The target is shikimate kinase from Planctomycetota.

Target sequence: MSPQSIALIGYRGSGKTAVAQALAARLGWEWVDADVEVEERAGKSIAAIFADDGETSFRDLEAIVVDLLCLRKQTVVALGGGAILREVNRKAIRGCGAVVWLQASVETLEARITGDPATAARRPNLTAGGGRAEISRLLTERTPHYRACATLEVDTEDKSLADIADEIVAALGQA

Starting minibinder sequence: MSELSRRERRAILRRLQALFEMIKGIENKRIKQIALKPLMESSEYFDEDLQKRVDDFYDEVNR

In silico complex, binder last:
């Protein structure tokens, strides 16, 4: 049975948006990034939403966006790393035909986050000397939710984007 | 314009009602209005009956 939509979940830096693009191209589907959608509707960055309106306000808007995006068919939805924190979001996400959890080691996630100067500048509270510990803590809190939502778990460590996309397509097409 | 089965229409209505209840619970008025805008603009799901329900919810949220 082929899914009518795919949700990608995983921590920030796991490659969700790039994988969404690659999957959509292979399937002839559309792709969307929920964080981008939140920013477009708010007219400002997520960092600005947090600073101006607080985390609760961001999560409220995120929940509406996630629910709307998970209604779409023939679409790959890249979800924010914390989207699985609210049960209402998890219910919407599980309504997708497939939920793919993209995994990477804490070391790899840290490197991807800190290796992007624009991302590092937008995350001033990712503390020096505590960045890896913060990632590890948040992953520990979130992993039960990722696992409970996932219909497919994919390790991205040391794989090309093409290899990851091919693996997902193959796994979803197995009879 | 795609036609909706009775089952599909009921599922959409339940989803819309849940979305409006979530929006009603938003305390920040600016964020609430931002959240409402996509629903008010999603006309591809809305016939006249559904649009009236959306309009009623909008009025309720803004009381």
């Amino acid at each position: 049975m082929s899914p009518q939509s795919i949700a990608l979940i995983g921590y920030r830096g796991s490659g969700k948006t790039a994988v969404a693009q690659a999957l959509a191209a292979r399937l002839g589907w559309e792709w969307v990034d929920a964080d981008v959608e939140v920013e477009e509707r708010a007219g400002k960055s997520i960092a600005a939403i947090f600073a101006d309106d607080g985390e609760t306000s961001f999560r409220d808007l995120e929940a509406i966006v996630v629910d709307l995006l998970c209604l779409r068919k023939q679409t790959v939805v890249a979800l924010g790393g914390g989207a699985i924190l609210r049960e209402v979001n998890r219910k919407a996400i599980r309504g997708c035909g497939a939920v793919v959890w993209l995994q990477a080691s804490v070391e790899t996630l840290e490197a991807r986050i800190t290796g992007d100067p624009a991302t590092a500048a937008r995350r001033p509270n990712l503390t020096a000397g505590g960045g890896r510990a913060e990632i590890s803590r948040l992953l520990t809190e979130r992993t039960p939710h990722y696992r409970a939502c996932a219909t497919l778990e994919v390790d991205t460590e040391d794989k090309s984007l093409a290899d990851i996309a091919d693996e997902i397509v193959a796994a979803l097409g197995q009879a | 314009m795609s036609e909706l089965s009775r089952r599909e229409r009921r599922a959409i209505l339940r989803r819309l009602q849940a979305l409006f209840e979530m929006i009603k619970g938003i305390e920040n008025k600016r964020i609430k209005q931002i959240a409402l805008k996509p629903l008010m603009e999603s006309s591809e799901y809305f016939d006249e009956d559904l649009q009236k329900r959306v309009d009623d919810f909008y009025d309720e949220v803004n009381r």

All structures and binding outcomes described here are computed predictions, and none has been measured.

## Trial 1: I26F

The mutation I26F, in the loop between the binder's first and second helices, makes predicted binding much stronger. Ile26 rests against the target's Asp60, whereas Phe26 keeps that contact and also reaches Ile64. The binder's Ile31 additionally comes to lie against the target's Leu61. The broad aromatic ring probably helps by covering nonpolar surface that the shorter isoleucine cannot reach. This variant becomes the working design.

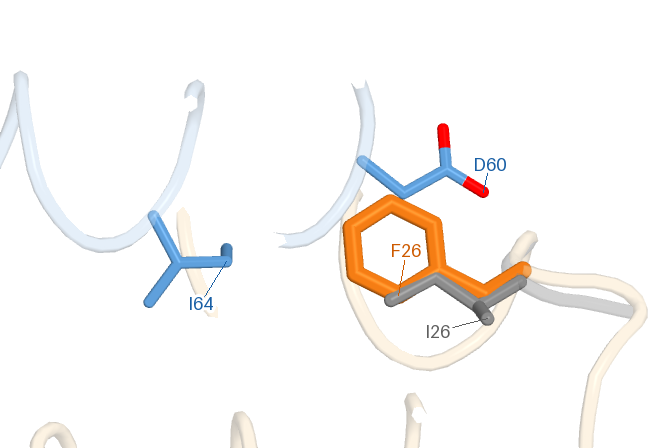
I26F beside the target's Asp60 and Ile64, with the old side chain in gray, the new one in orange and target residues in blue. Dashes in these pictures mark polar contacts in a single prediction; a bond that most other predictions lack is treated as absent in the text.

## Trial 2: R30Y

In helix 2, R30Y is predicted to destabilize the complex greatly. Arg30 forms a salt bridge with the target's Asp53, although it also lies near the like charge of Lys44. Tyr30 instead hydrogen-bonds to the backbone of the target's Ala42, and a second salt bridge, from the binder's Glu41 to the target's Arg41, disappears. The rigid ring may disturb how helix 2 sits, spreading the cost beyond the mutated position.

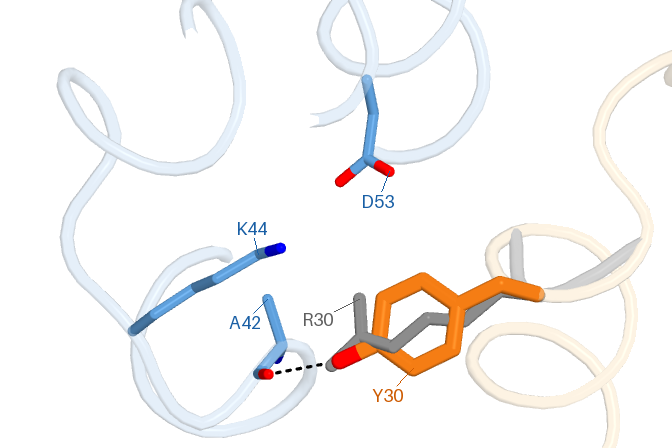
R30Y with the target's Ala42, Lys44 and Asp53.

## Trial 3: N28R

With N28R in the loop, predicted binding is much weaker than for the working design. Asn28 only grazes the target's Asp53 and Ser57, yet the arginine variant cannot be placed reliably on the target. A positive charge near an aspartate might seem favorable, but the long side chain may not fit here, or the loop may depend on asparagine for its shape.

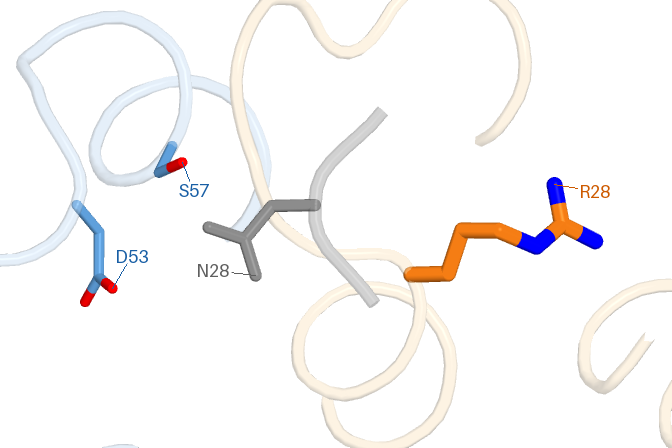
N28R, with the variant laid onto the working design's pose near the target's Asp53 and Ser57.

## Trial 4: L19F

L19F, in helix 1, weakens predicted binding. Leu19 lies against the target's Ile64, Asp67 and Leu68, and Phe19 loses the contact with Asp67. The binder's Met22 picks up the target's Ala63 and Asp67, but in helix 2, Pro38 leaves the target's Arg41 and Leu68, and Glu41 loses its salt bridge. This pattern suggests that the bulky ring shifts the binder at the expense of helix 2.

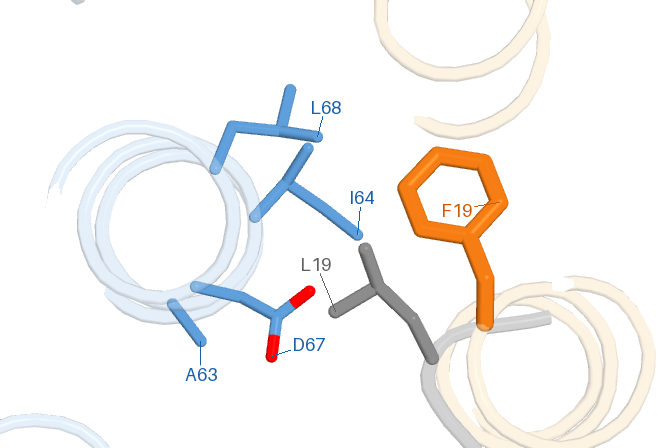
L19F among the target's Ala63, Ile64, Asp67 and Leu68.

## Trial 5: A35F

Introducing A35F into helix 2 is predicted to destabilize the complex severely. The methyl group of Ala35 sits directly against the target's Ile64, and with phenylalanine no dependable bound arrangement emerges. Where an alanine already touches the partner, the two backbones are close, so there is probably no room for a ring.

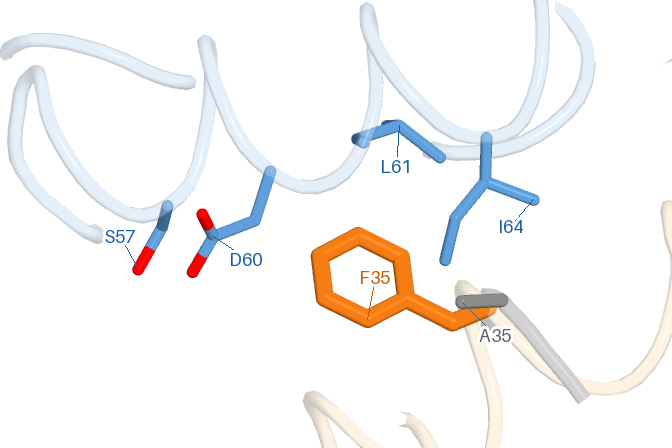
A35F with the target's Ser57, Asp60, Leu61 and Ile64.

## Trial 6: I23F

The helix 1 mutation I23F gives much weaker predicted binding. Ile23 is another of the side chains gathered around the target's Ile64, and its replacement leaves the binder's position uncertain. Both residues are hydrophobic, so size and shape are the likelier cause: a flat ring may crowd a space that suits a compact, branched chain.

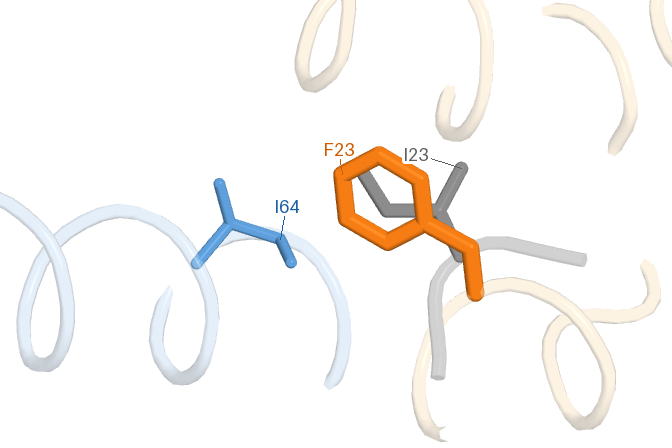
I23F next to the target's Ile64.

## Trial 7: N28S

N28S shortens a polar side chain in the loop, and predicted binding is weaker. Asn28 brushes the target's Asp53 and Ser57, while Ser28 retains only a faint contact with Ser57. Since both a longer and a shorter residue fare worse, the length and hydrogen-bonding geometry of asparagine appear to suit this position, although such light contacts are limited evidence.

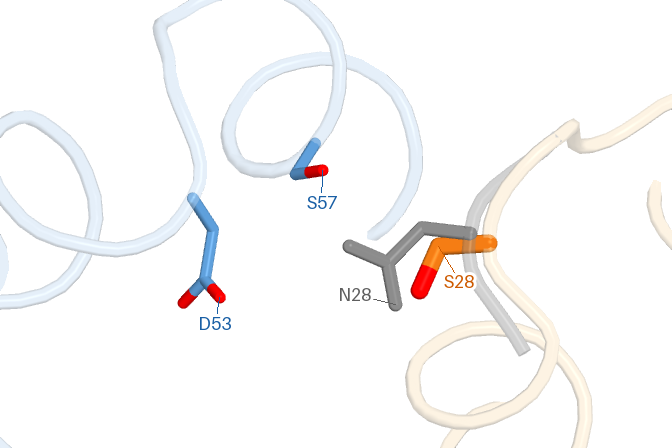
N28S near the target's Asp53 and Ser57.

## Trial 8: F26H

Exchanging one loop ring for another, F26H is predicted to destabilize the complex. His26 stays against the target's Asp60 and adds a hydrogen bond to it, but gives up the contact that Phe26 makes with Ile64. The binder's Met22 also parts from the target's Val88. The new hydrogen bond, which must compete with water, apparently does not repay the lost nonpolar packing.

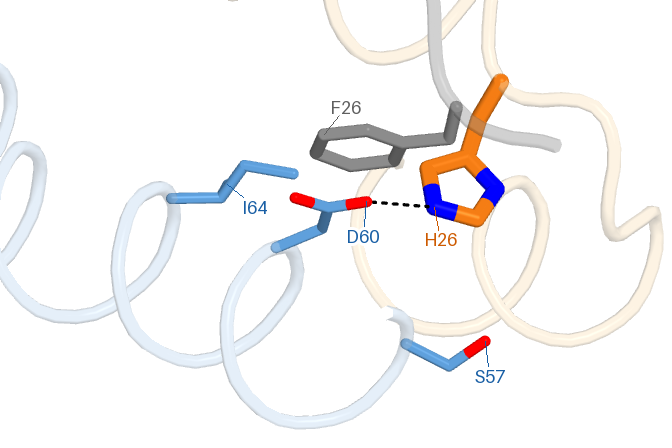
F26H with the target's Ser57, Asp60 and Ile64.

## Trial 9: R30L

R30L, in helix 2, leaves predicted binding essentially unchanged. Leu30 merely skims the target's Asp53, so the salt bridge is gone, but so is the unfavorable proximity to the target's Lys44. The two effects may roughly cancel. This also suggests that the large penalty for R30Y owes more to the tyrosine than to the missing charge. The working design keeps Arg30.

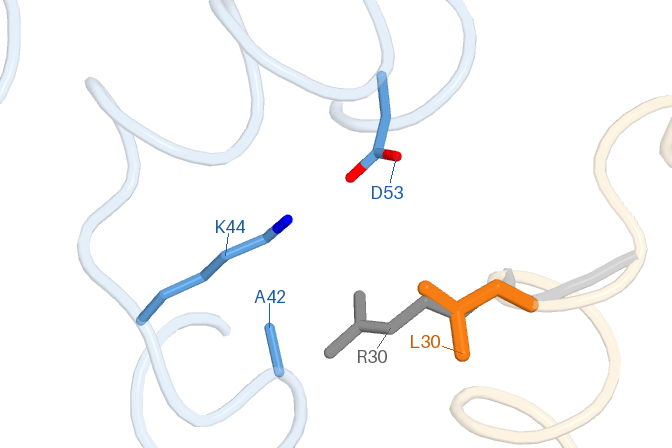
R30L beside the target's Ala42, Lys44 and Asp53.

## Trial 10: A35G

After A35G in helix 2, predicted binding is far weaker. Glycine lacks the methyl group that meets the target's Ile64, and the variant has no well-defined placement on the target. It also favors helices much less than alanine does, so packing and helix stability may both suffer. Taken with A35F, the result points to a site that needs a small side chain.

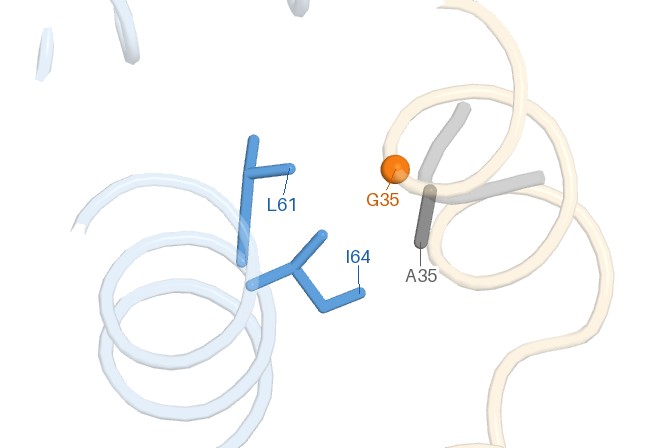
A35G with the target's Leu61 and Ile64.

## Trial 11: E27K

The charge reversal E27K, in the loop, is predicted to destabilize the complex markedly. Glu27 has no persistent contact with the target, and the lysine variant yields no trustworthy bound structure, so contacts do not explain the result. An effect on loop shape is possible, as is a change in the charge balance of a segment already rich in lysine and arginine.

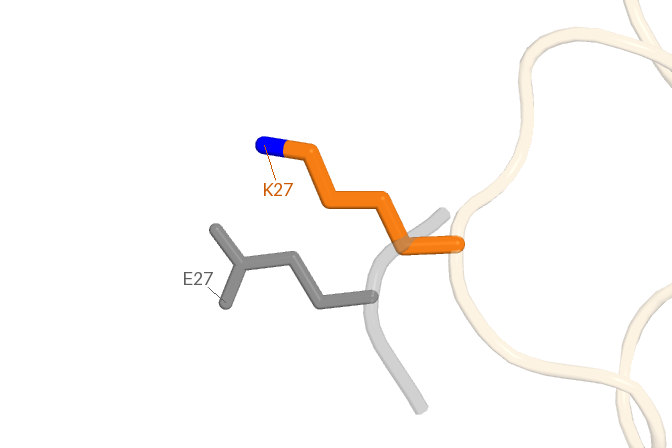
E27K, with no target residue close enough to be drawn.

## Trial 12: E41W

E41W, in helix 2, results in weaker predicted binding. The binder's Glu41 forms a salt bridge with the target's Arg41, and Trp41 replaces it with packing against the same arginine. The contact between the binder's Met22 and the target's Val88 is lost as well. Although tryptophan often packs well on arginine, a complementary charge seems more useful here.

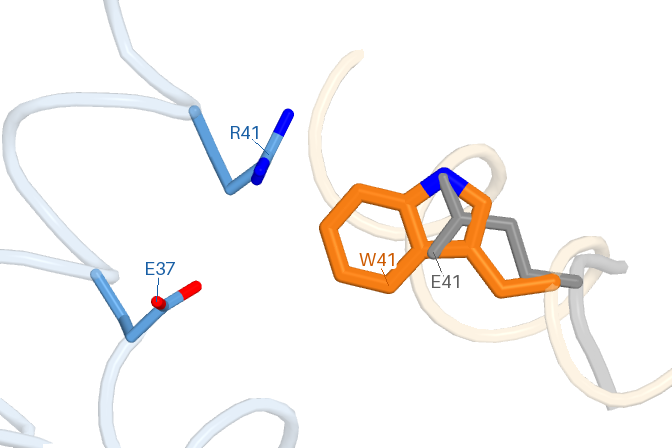
E41W near the target's Glu37 and Arg41.

## Trial 13: E3R

Near the binder's N terminus, E3R is predicted to destabilize the complex. Neither residue at this position engages the target consistently. Elsewhere, the binder's Asn28 gains a hydrogen bond to the target's Asp53, while its Leu19 loses the target's Ile64 and Leu68 and its Glu41 loses the salt bridge. These losses could account for the outcome, but how the distant mutation produces them is unclear.

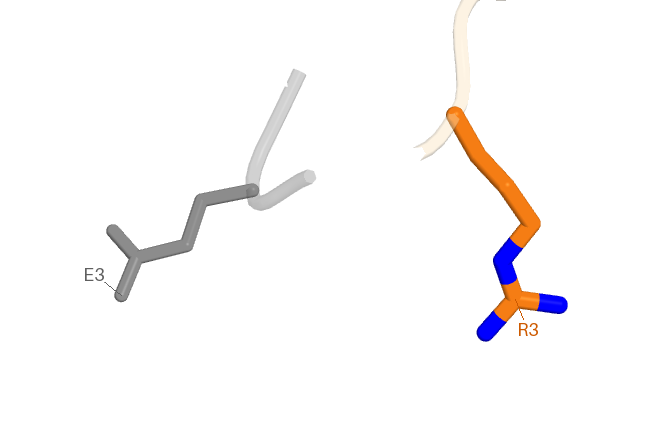
E3R, with the old binder laid onto the new pose and no target residue near enough to be drawn.

## Trial 14: I31H

I31H places a polar ring in helix 2 and makes predicted binding much weaker. Ile31 nestles against the target's Ser57 and Leu61, whereas the histidine variant cannot be positioned with any certainty. Histidine is flatter and more costly to remove from water, which probably makes it a poor partner for the nonpolar side chain of Leu61.

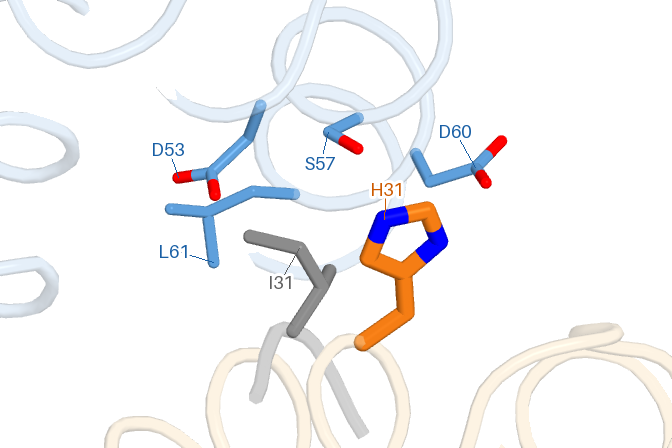
I31H among the target's Asp53, Ser57, Asp60 and Leu61.

## Trial 15: F26T

With F26T in the loop, predicted binding is weaker. Thr26 still touches the target's Asp60 but falls short of Ile64. Isoleucine, histidine and threonine differ considerably in polarity, yet all miss Ile64 and all fare worse than phenylalanine. Spanning both target residues therefore seems to matter more than hydrophobicity alone.

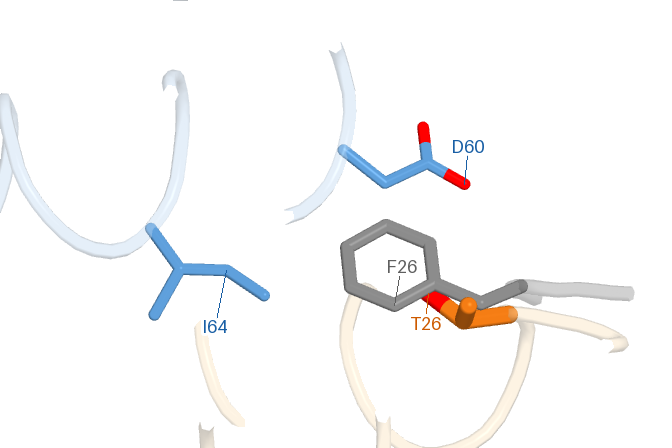
F26T beside the target's Asp60 and Ile64.

## Trial 16: L19M

In helix 1, L19M is predicted to stabilize the complex. Met19 lies against the target's Ile64, Asp67 and Leu68, just as Leu19 does, so the gain is not explained by any new partner. The flexible, unbranched chain may follow this surface more closely than either leucine or the rigid phenylalanine. L19M joins I26F in the working design.

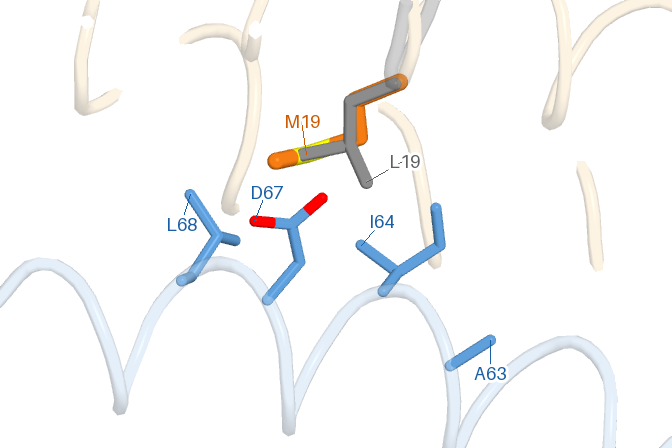
L19M with the target's Ala63, Ile64, Asp67 and Leu68.

## Trial 17: P38Y

P38Y, in helix 2, gives stronger predicted binding. Pro38 contacts the target's Arg41 and Leu68. Tyr38 keeps both, extends to Glu37 and Val65, and forms a hydrogen bond with Glu37. In the loop, the binder's Asn28 also gains a hydrogen bond to the target's Ser57. Tyrosine plausibly suits this mixed surface because its ring covers nonpolar atoms while its hydroxyl can pair with a carboxylate. Removing a proline may also steady the helix. The mutation is carried into the working design.

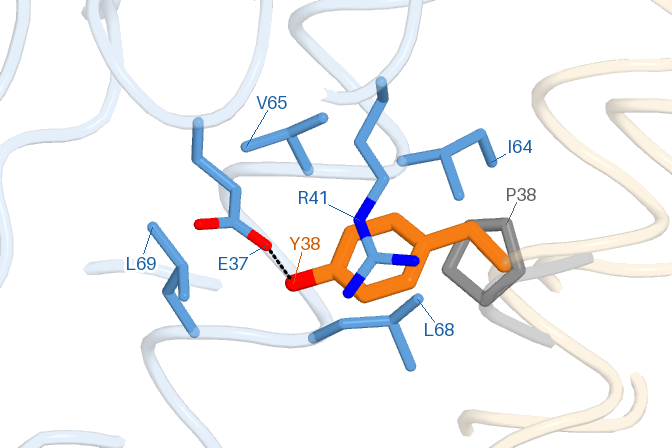
P38Y among the target's Glu37, Arg41, Ile64, Val65, Leu68 and Leu69.

## Trial 18: F26K

The loop mutation F26K is predicted to destabilize the complex greatly. Lys26 lies along the target's Asp60 and forms a salt bridge with it, but loses Ile64 and brings its charge close to the target's Arg86. The binder's Met22 and Ile31 also lose their respective contacts with the target's Val88 and Leu61. Repulsion and reduced hydrophobic packing probably outweigh the new ion pair, and Phe26 is retained.

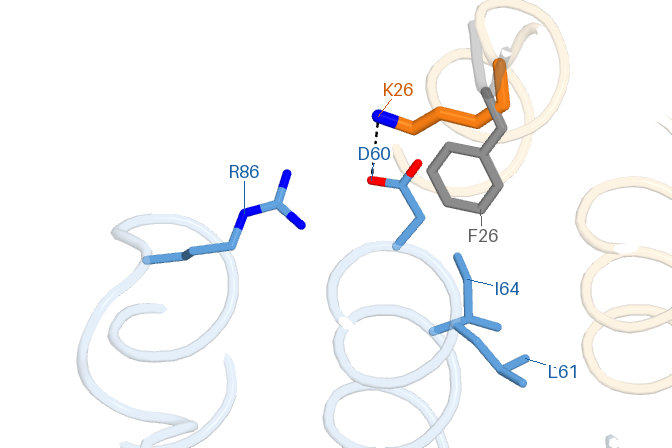
F26K with the target's Asp60, Leu61, Ile64 and Arg86.

## The final design and the target's preferences

The best design of the series carries L19M/I26F/P38Y. Its interface is modelled with confidence, and its predicted binding is much stronger than that of the starting design.

Final sequence: MSELSRRERRAILRRLQAMFEMIKGFENKRIKQIALKYLMESSEYFDEDLQKRVDDFYDEVNR

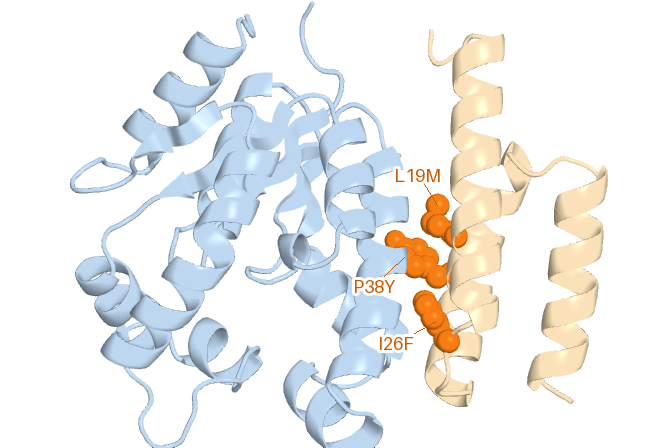
The whole final complex, with the target in pale blue, the binder in pale orange and the side chains of L19M/I26F/P38Y as orange spheres.

The predictions favor a binder that surrounds the target's Ile64, and covers the neighboring Leu61, Val65 and Leu68, with closely fitted, largely nonpolar side chains. On the binder, position 26 does best with a phenylalanine spanning the target's Asp60 and Ile64, position 19 with a flexible methionine, and position 38 with a tyrosine that combines packing with a hydrogen bond to the target's Glu37. Positions 23 and 31 favor isoleucine over the rings tried there, and position 35 favors alanine over both glycine and phenylalanine.

Around this core, the predictions support keeping the binder's Asn28, which hydrogen-bonds to the target's Asp53 and Ser57 in the final model, and its Glu41, which pairs with the target's Arg41. Position 30 accepts arginine or leucine but fares poorly with tyrosine. The binder's Ile12, Arg15 and Met22 extend the interface over the target's Asp67, Leu71 and Val88, although no trial tests their importance.

The predictions disfavor aromatic rings at binder positions 19, 23, 30, 31, 35 and 41, as well as charge reversals at Glu3 and Glu27, even though neither has a steady contact with the target. They also argue against gaining a hydrogen bond or salt bridge to the target's Asp60 at the price of hydrophobic contact with its Ile64.